# An antibody Fv against a Treponema MerR regulator, swap by swap

The surface this antibody Fv covers is a patch of helices and a connecting loop, mixing aromatic and charged side chains. It belongs to a MerR family transcriptional regulator from an unclassified Treponema, possibly just one domain of it. All structures and binding effects here are model predictions, and experiments might disagree.

The target: MASYSIGDVEKILQVKAHVLRYWEREIPLIQPRKDINGRRIYSSRDVRILLRLKHLLYQKRYTIEGAREELLRELSGPTQDLLAQVDEIRSELLQIFMMVHKWTKDDDEPLSPTDSTTEP

The starting Fv: VH: EVQLVESGGGLVQPGGSLRLSCAASGFTSDNSELHWVRQAPGKGLEWVAYINLIMDLTSYADSVKGRFTISADTSKNTAYLQMNSLRAEDTAVYYCARVEKPSDYGYPHRRSYPLAYWGQGTLVTVSS VL: DIQMTQSPSSLSASVGDRVTITCRASQSIDNHLAWYQQKPGKAPKLLIYSASTLQSGVPSRFSGSRSGTDFTLTISSLQPEDFATYYCQQILIVPLTFGQGTKVEIK

Predicted structure:
Amino acid sequence: MASYSIGDVEKILQVKAHVLRYWEREIPLIQPRKDINGRRIYSSRDVRILLRLKHLLYQKRYTIEGAREELLRELSGPTQDLLAQVDEIRSELLQIFMMVHKWTKDDDEPLSPTDSTTEP
Amino acid sequence: EVQLVESGGGLVQPGGSLRLSCAASGFTSDNSELHWVRQAPGKGLEWVAYINLIMDLTSYADSVKGRFTISADTSKNTAYLQMNSLRAEDTAVYYCARVEKPSDYGYPHRRSYPLAYWGQGTLVTVSS
Amino acid sequence: DIQMTQSPSSLSASVGDRVTITCRASQSIDNHLAWYQQKPGKAPKLLIYSASTLQSGVPSRFSGSRSGTDFTLTISSLQPEDFATYYCQQILIVPLTFGQGTKVEIK
Repeated sequence: MASYSIGDVEKILQVKAHVLRYWEREIPLIQPRKDINGRRIYSSRDVRILLRLKHLLYQKRYTIEGAREELLRELSGPTQDLLAQVDEIRSELLQIFMMVHKWTKDDDEPLSPTDSTTEP
Repeated sequence: EVQLVESGGGLVQPGGSLRLSCAASGFTSDNSELHWVRQAPGKGLEWVAYINLIMDLTSYADSVKGRFTISADTSKNTAYLQMNSLRAEDTAVYYCARVEKPSDYGYPHRRSYPLAYWGQGTLVTVSS
Repeated sequence: DIQMTQSPSSLSASVGDRVTITCRASQSIDNHLAWYQQKPGKAPKLLIYSASTLQSGVPSRFSGSRSGTDFTLTISSLQPEDFATYYCQQILIVPLTFGQGTKVEIK
């Protein structure tokens, strides 16, 4: 099972860490685990939910409240099988994307529009 | 205790510009969203724009997109609506409004973000 | 864009009457609808959010309900202070459209 740091997620989503923390407060479906040092560990499922949330907010122009309710409905609704197929494709593309970035980037620098911020 | 005060309205010619301000007092910590809603004389309410300060997300009604810009200065607890290329149909009372976040105790999915706080409005008149 | 069609545009009623105002969304908005009251020269006042939840301080004679994309505001026994214009608003997807309003006048 692939796992992602908050810096990885910033690169994938092109969204700053403080926004990710805000989304965690607003969206109960997003509760990444923390390692023994308190650092967030995102699963592939967490990243898929975050990608969907970003799409709802920025492309579909949902309000944060509306996006929360839509995500809850999608995970329990009759469209689950179609969304699972889409999520499988997204998961495969995400793994390829991370593999390419590791091949082409210095190991010391995260691939992000801005440097990642430390979690409080 | 929460108070919103709009200012900056007035008379302006078509094609002109005007900047509205919405000063907020009694702010509590997490109110990240502010909206502008307008009402032409004798007409209904029209949503104009909003800003989410945490996400740096702005959205506009199609009728004003490209002409109006919403912004905020959090150090002054003030939001702004810059209105350019004004037209006669922009004549209205402009309200700023804020969402209410209910008590933080409880489930996050029970939060509601209606426009609970409104200023008293500022009149913008666009005529030759 | 989600269009909110509000009816009637106006109505006349007497104190004590039961008043019903409807609002229809052009697509599903689940329960993401608010109702506002506005008196002349004043800012709107929030009455109901989440389709049926009464805002704090609003009298219990006000209620809201939903059936599919049809939403209803009901005033069970109209009072003199209830003569105003009422608006619905969807709060799901930008633009956050209002209904056209319903003016409630004294008969």

H: and L: mark the binder's heavy and light chains, each numbered sequentially; unprefixed residues are the target's. Each trial edits the incumbent, the best design so far.

## 1. Does H:S32T/L:I91W/L:L92P make a better binder?

No, a worse one, by prediction. In CDR-L3, L:Trp91 trades a backbone hydrogen bond to Thr63 for packing against Glu65, and L:Pro92 loses leucine's contact with Tyr62. H:Thr32 only grazes Tyr22, as serine did. Heavy-chain bonds to His18 and Glu26 also vanish, suggesting a wider disturbance.

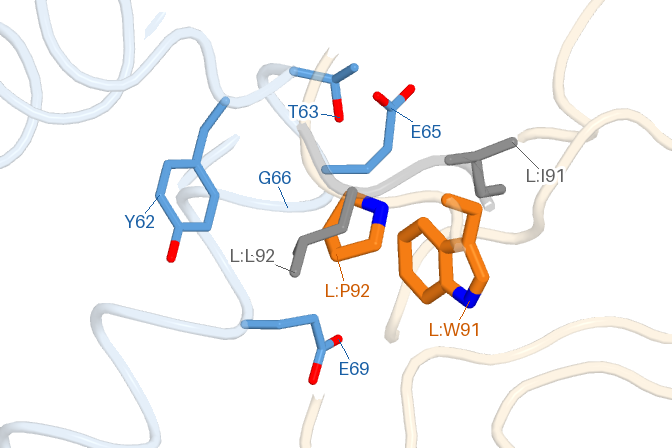
L:I91W and L:L92P near Tyr62, Thr63 and Glu65, with old side chains gray, new ones orange and target residues blue. Each close-up shows one of several predicted models, with close polar atoms joined by dashes; the text counts only contacts that most of the models share.

## 2. Does H:R111I/L:L92P/L:I93Q gain or lose affinity?

It loses predicted affinity. H:Ile111 lacks arginine's backbone hydrogen bond to Arg68. L:Gln93 adds a hydrogen bond to Tyr62, but L:Pro92 gives up packing against Tyr62 and Gly66. Proline has now twice left Tyr62, hinting that leucine's reach matters.

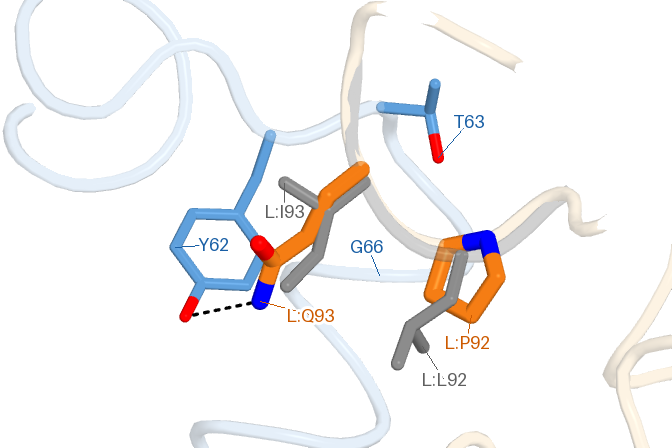
L:L92P and L:I93Q beside Tyr62, Thr63 and Gly66, with the old binder laid onto the new pose.

## 3. What is the effect of L:S50Y/L:V94D?

Negative, and the predicted drop is large. L:Val94 rests against Arg61 and bonds to it backbone to backbone; aspartate hardly reaches it. L:Tyr50 finds no stable partner. The pose shifts, and heavy-chain hydrogen bonds to Tyr22 and Glu26 break.

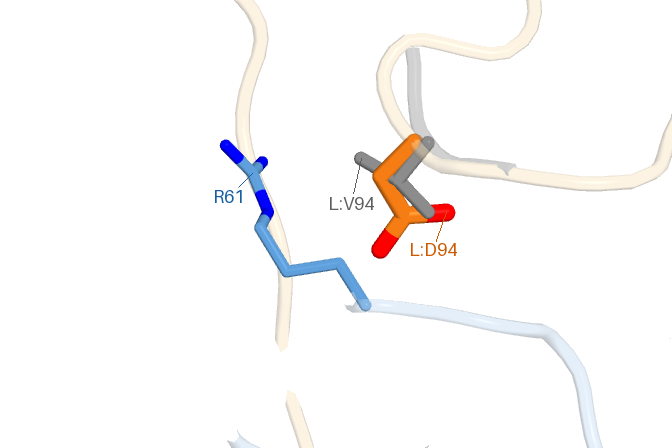
L:V94D beside Arg61.

## 4. Is the binder better with H:N52L/H:L57Y/L:V94D?

No, it is predicted to be far worse. Leucine cannot replace H:Asn52's hydrogen bond to Tyr22, while H:Tyr57 retains contact with Tyr58. L:Asp94 now forms a salt bridge with Arg61, but in a different pose and without the backbone bond. Opposite charges apparently do not guarantee a good fit.

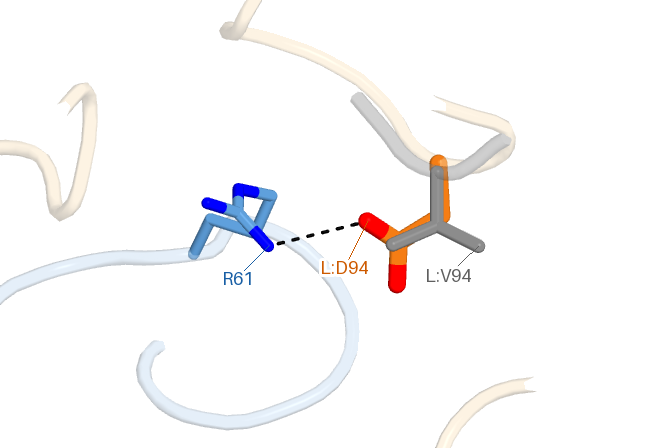
L:V94D and Arg61, with the old binder laid onto the new pose.

## 5. Does affinity rise or fall with H:N52H/L:D30I/L:N31Y?

Predicted affinity rises, making this the incumbent. H:His52 keeps the hydrogen bond to Tyr22 and adds packing with its ring. In CDR-L1, L:Ile30 lies against Glu69, shedding both aspartate's salt bridge with Arg73 and its unfavorable closeness to Glu70. L:Tyr31 packs against Glu69 and hydrogen-bonds to it, where asparagine had no steady contact. Any of these could contribute.

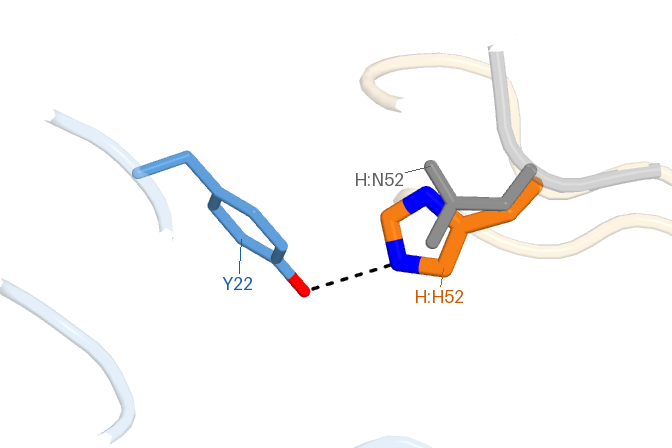
H:N52H at Tyr22, with the old binder laid onto the new pose.

## 6. How does H:L115M/L:I91L affect binding?

Positively, the model predicts, so both swaps carry forward. L:Leu91 keeps isoleucine's backbone bond to Thr63, and neither residue at H:115 steadily touches the target. The pose shifts, but these contacts do not explain the gain.

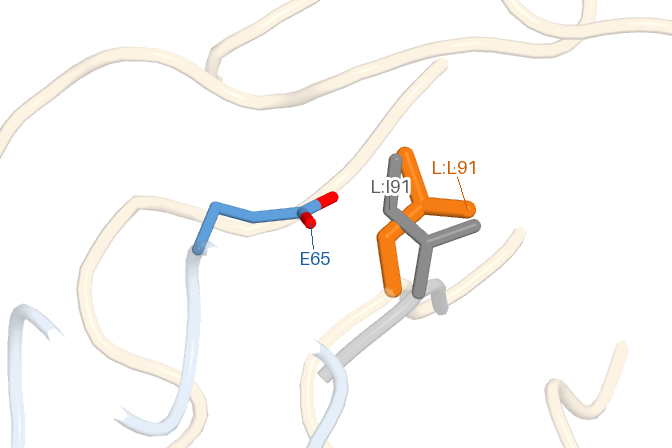
L:I91L near Glu65.

## 7. Does H:P108F/L:I93Y improve the binder?

No, the prediction worsens. In CDR-H3, H:Pro108's backbone bond to Arg68 gives way to phenylalanine packing against Asp87, Ser91 and Leu94, and the pose moves. L:Tyr93 touches Tyr62, as isoleucine did. Reaching outside the main patch seems not to pay here.

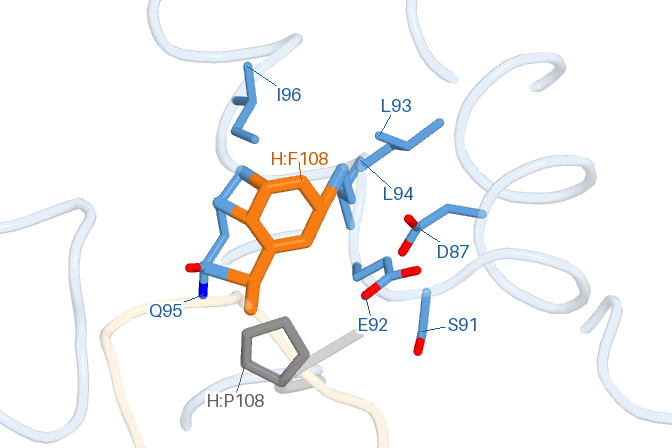
H:P108F near Asp87, Ser91 and Leu94, with the old binder laid onto the new pose.

## 8. Is affinity gained or lost with H:S32P/H:H109W?

Neither; predicted affinity is roughly conserved, and the incumbent stays. H:Pro32 settles against Tyr22, which serine only brushed, while H:Trp109 loses histidine's contact with Leu72. The pose shifts. The changes may cancel, or both may matter little.

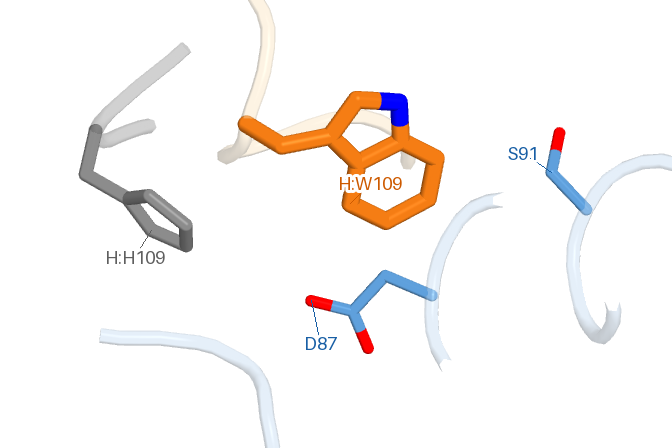
H:H109W near Asp87 and Ser91, with the old binder laid onto the new pose.

## 9. What does H:R111F/L:I93W do to binding?

The predicted effect is strongly negative. H:Phe111 skims Glu65 and Arg68, like the incumbent's arginine, and L:Trp93 still meets Tyr62. H:Ile54 loses its backbone bond to His18, but the local contacts do not account for so large a fall.

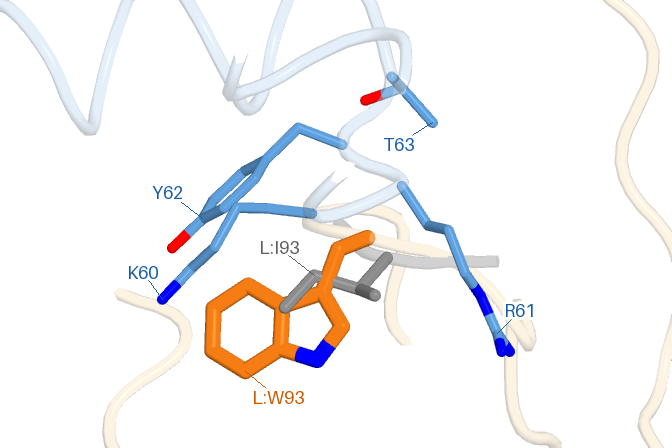
L:I93W beside Arg61, Tyr62 and Thr63.

## 10. Does H:I54W/H:L57W make a better binder?

No, a far worse one in the model, which cannot place it reliably. In the incumbent's CDR-H2, H:Ile54 contacts His18 and Tyr22, and H:Leu57 rests on Tyr58. Two tryptophans may be too bulky here, though that is a guess without a dependable pose.

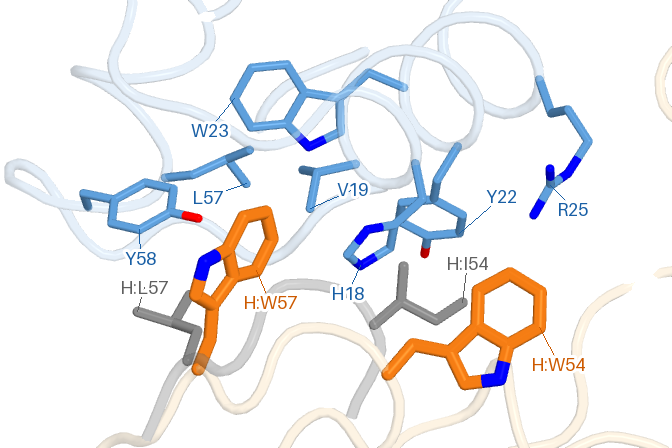
H:I54W and H:L57W near His18, Tyr22 and Tyr58, with the variant laid onto the earlier design's pose.

## 11. Does H:S59T/L:I30D gain or lose affinity?

Neither; the prediction is about level, so neither swap is kept. H:Thr59 packs against Arg61, which serine scarcely touched, and H:Lys101 gains a hydrogen bond to Tyr22. Restoring L:Asp30 replaces packing on Glu69 with a like-charge encounter. Either that costs little or the new contacts offset it.

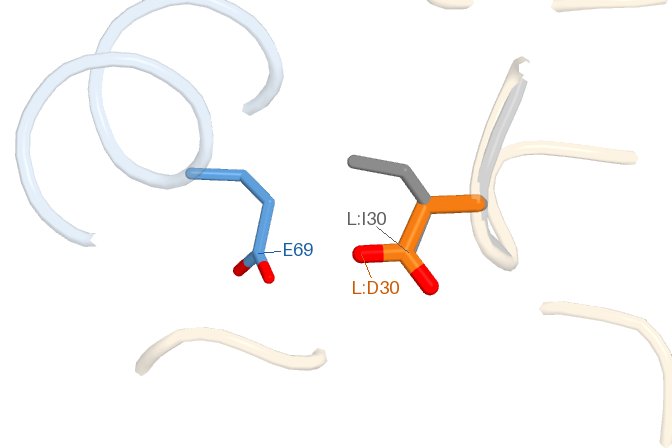
L:I30D beside Glu69.

## 12. What is the effect of H:S59F/H:P108D?

Neutral, by prediction, leaving the incumbent in place. H:Phe59 adds packing against Arg61, while H:Asp108 drops proline's backbone bond to Arg68. Position H:59 appears to accept both small and large side chains.

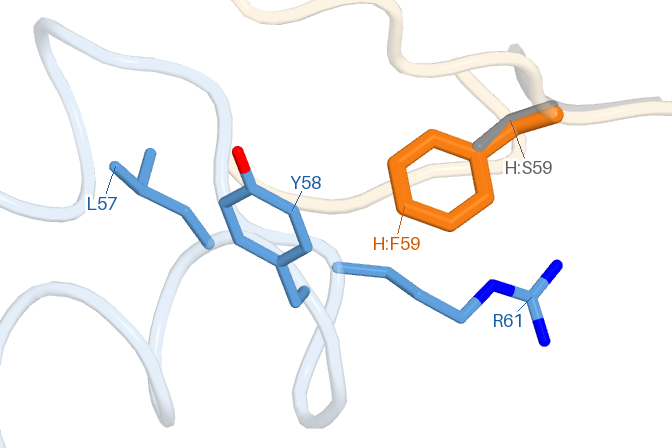
H:S59F near Leu57, Tyr58 and Arg61.

## 13. Is the binder better with H:H109L/L:I93S?

No, it is predicted to be worse. H:Leu109 meets Pro28 in place of histidine's partner, Leu72. L:Ser93 only grazes Tyr62, where isoleucine packed. Since losing Leu72 was tolerated in trial 8, the smaller side chain at L:93 is the likelier cause.

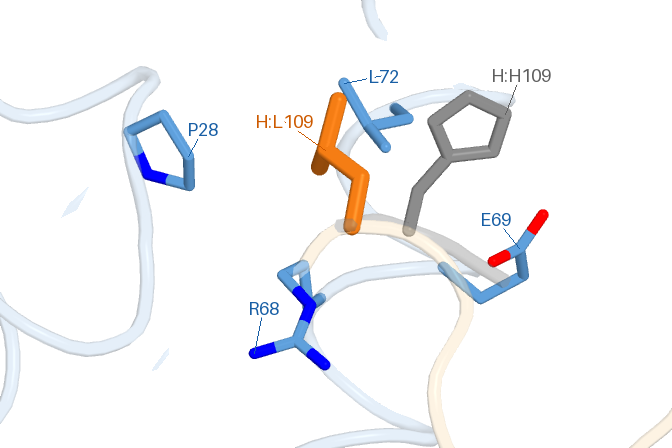
H:H109L among Pro28, Arg68 and Leu72.

## 14. Does affinity rise or fall with L:H32L/L:V94A?

It rises in the model, giving a new incumbent. L:Leu32 takes over histidine's packing against Glu65. L:Ala94 keeps the backbone bond to Arg61 and packs against it, as L:Ile93 now does too. H:Met55 gains contact with Ile64 and H:Arg111 a backbone bond to Arg68, though H:Tyr113 loses its bond there. A smaller L:94 may let the loop sit closer, but neither swap is tested alone.

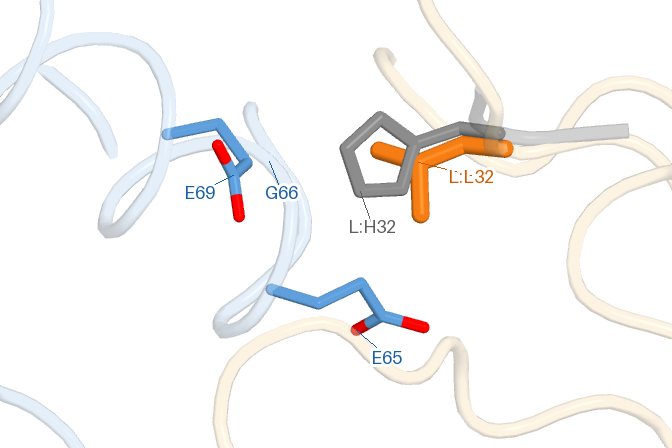
L:H32L beside Glu65, Gly66 and Glu69.

## 15. How does H:I54M/H:M55R/H:P108D affect binding?

Very negatively, the model predicts. H:Met54 preserves isoleucine's contacts, and H:Asp108 forfeits only a faint touch on Arg68. H:Arg55 keeps Trp23 and Leu57 and adds Val19, but loses methionine's packing on Tyr22 and Ile64 and its backbone bond to Tyr58. With H:P108D tolerated in trial 12, a charge in this hydrophobic pocket is the main suspect.

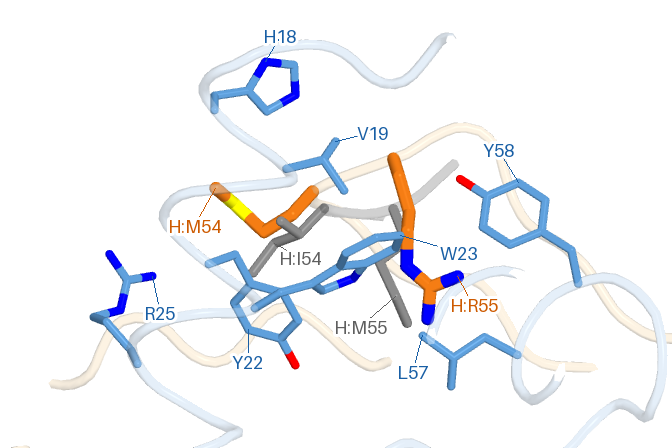
H:I54M and H:M55R among Val19, Tyr22, Trp23 and Leu57.

## What this target wants

The best design comes from trial 14 and combines H:N52H/H:L115M with L:D30I/L:N31Y/L:H32L/L:I91L/L:V94A. It is predicted to bind far better than the start, with a confidently modelled interface.

Its sequence: VH: EVQLVESGGGLVQPGGSLRLSCAASGFTSDNSELHWVRQAPGKGLEWVAYIHLIMDLTSYADSVKGRFTISADTSKNTAYLQMNSLRAEDTAVYYCARVEKPSDYGYPHRRSYPMAYWGQGTLVTVSS VL: DIQMTQSPSSLSASVGDRVTITCRASQSIIYLLAWYQQKPGKAPKLLIYSASTLQSGVPSRFSGSRSGTDFTLTISSLQPEDFATYYCQQLLIAPLTFGQGTKVEIK

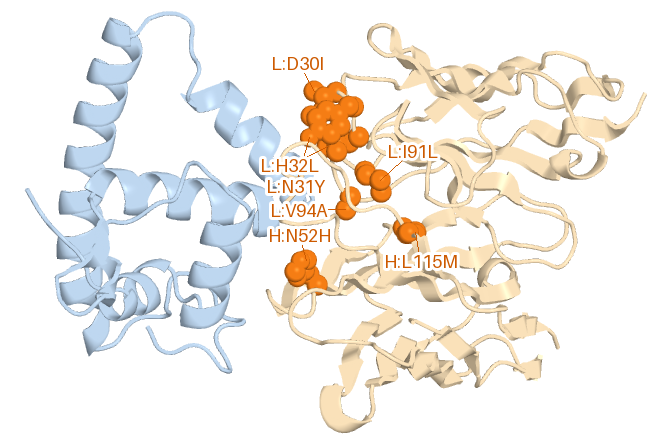
The final complex, with the target pale blue, the binder pale orange and side chains changed from the start as orange spheres.

The predictions favor a CDR-H2 that pairs a hydrogen-bonding ring at H:52, facing Tyr22, with moderately sized hydrophobic residues at H:54, H:55 and H:57. H:Met55 occupies the pocket of Tyr22, Trp23, Leu57 and Ile64.

They also favor a CDR-L3 whose backbone bonds to Arg61 and Thr63, with aliphatic residues at L:91 through L:93 and a small nonpolar one at L:94. On the acidic stretch, H:Tyr113 engages Glu26 and Glu65, L:Leu32 covers Glu65, and L:Tyr31 bonds to Glu69. H:Arg111 holds Arg68 through a backbone bond.

The swaps to avoid, judging from combined edits, are aspartate at L:94, proline at L:92, arginine at H:55, paired tryptophans in CDR-H2, and replacements for L:Ile93 or H:Arg111.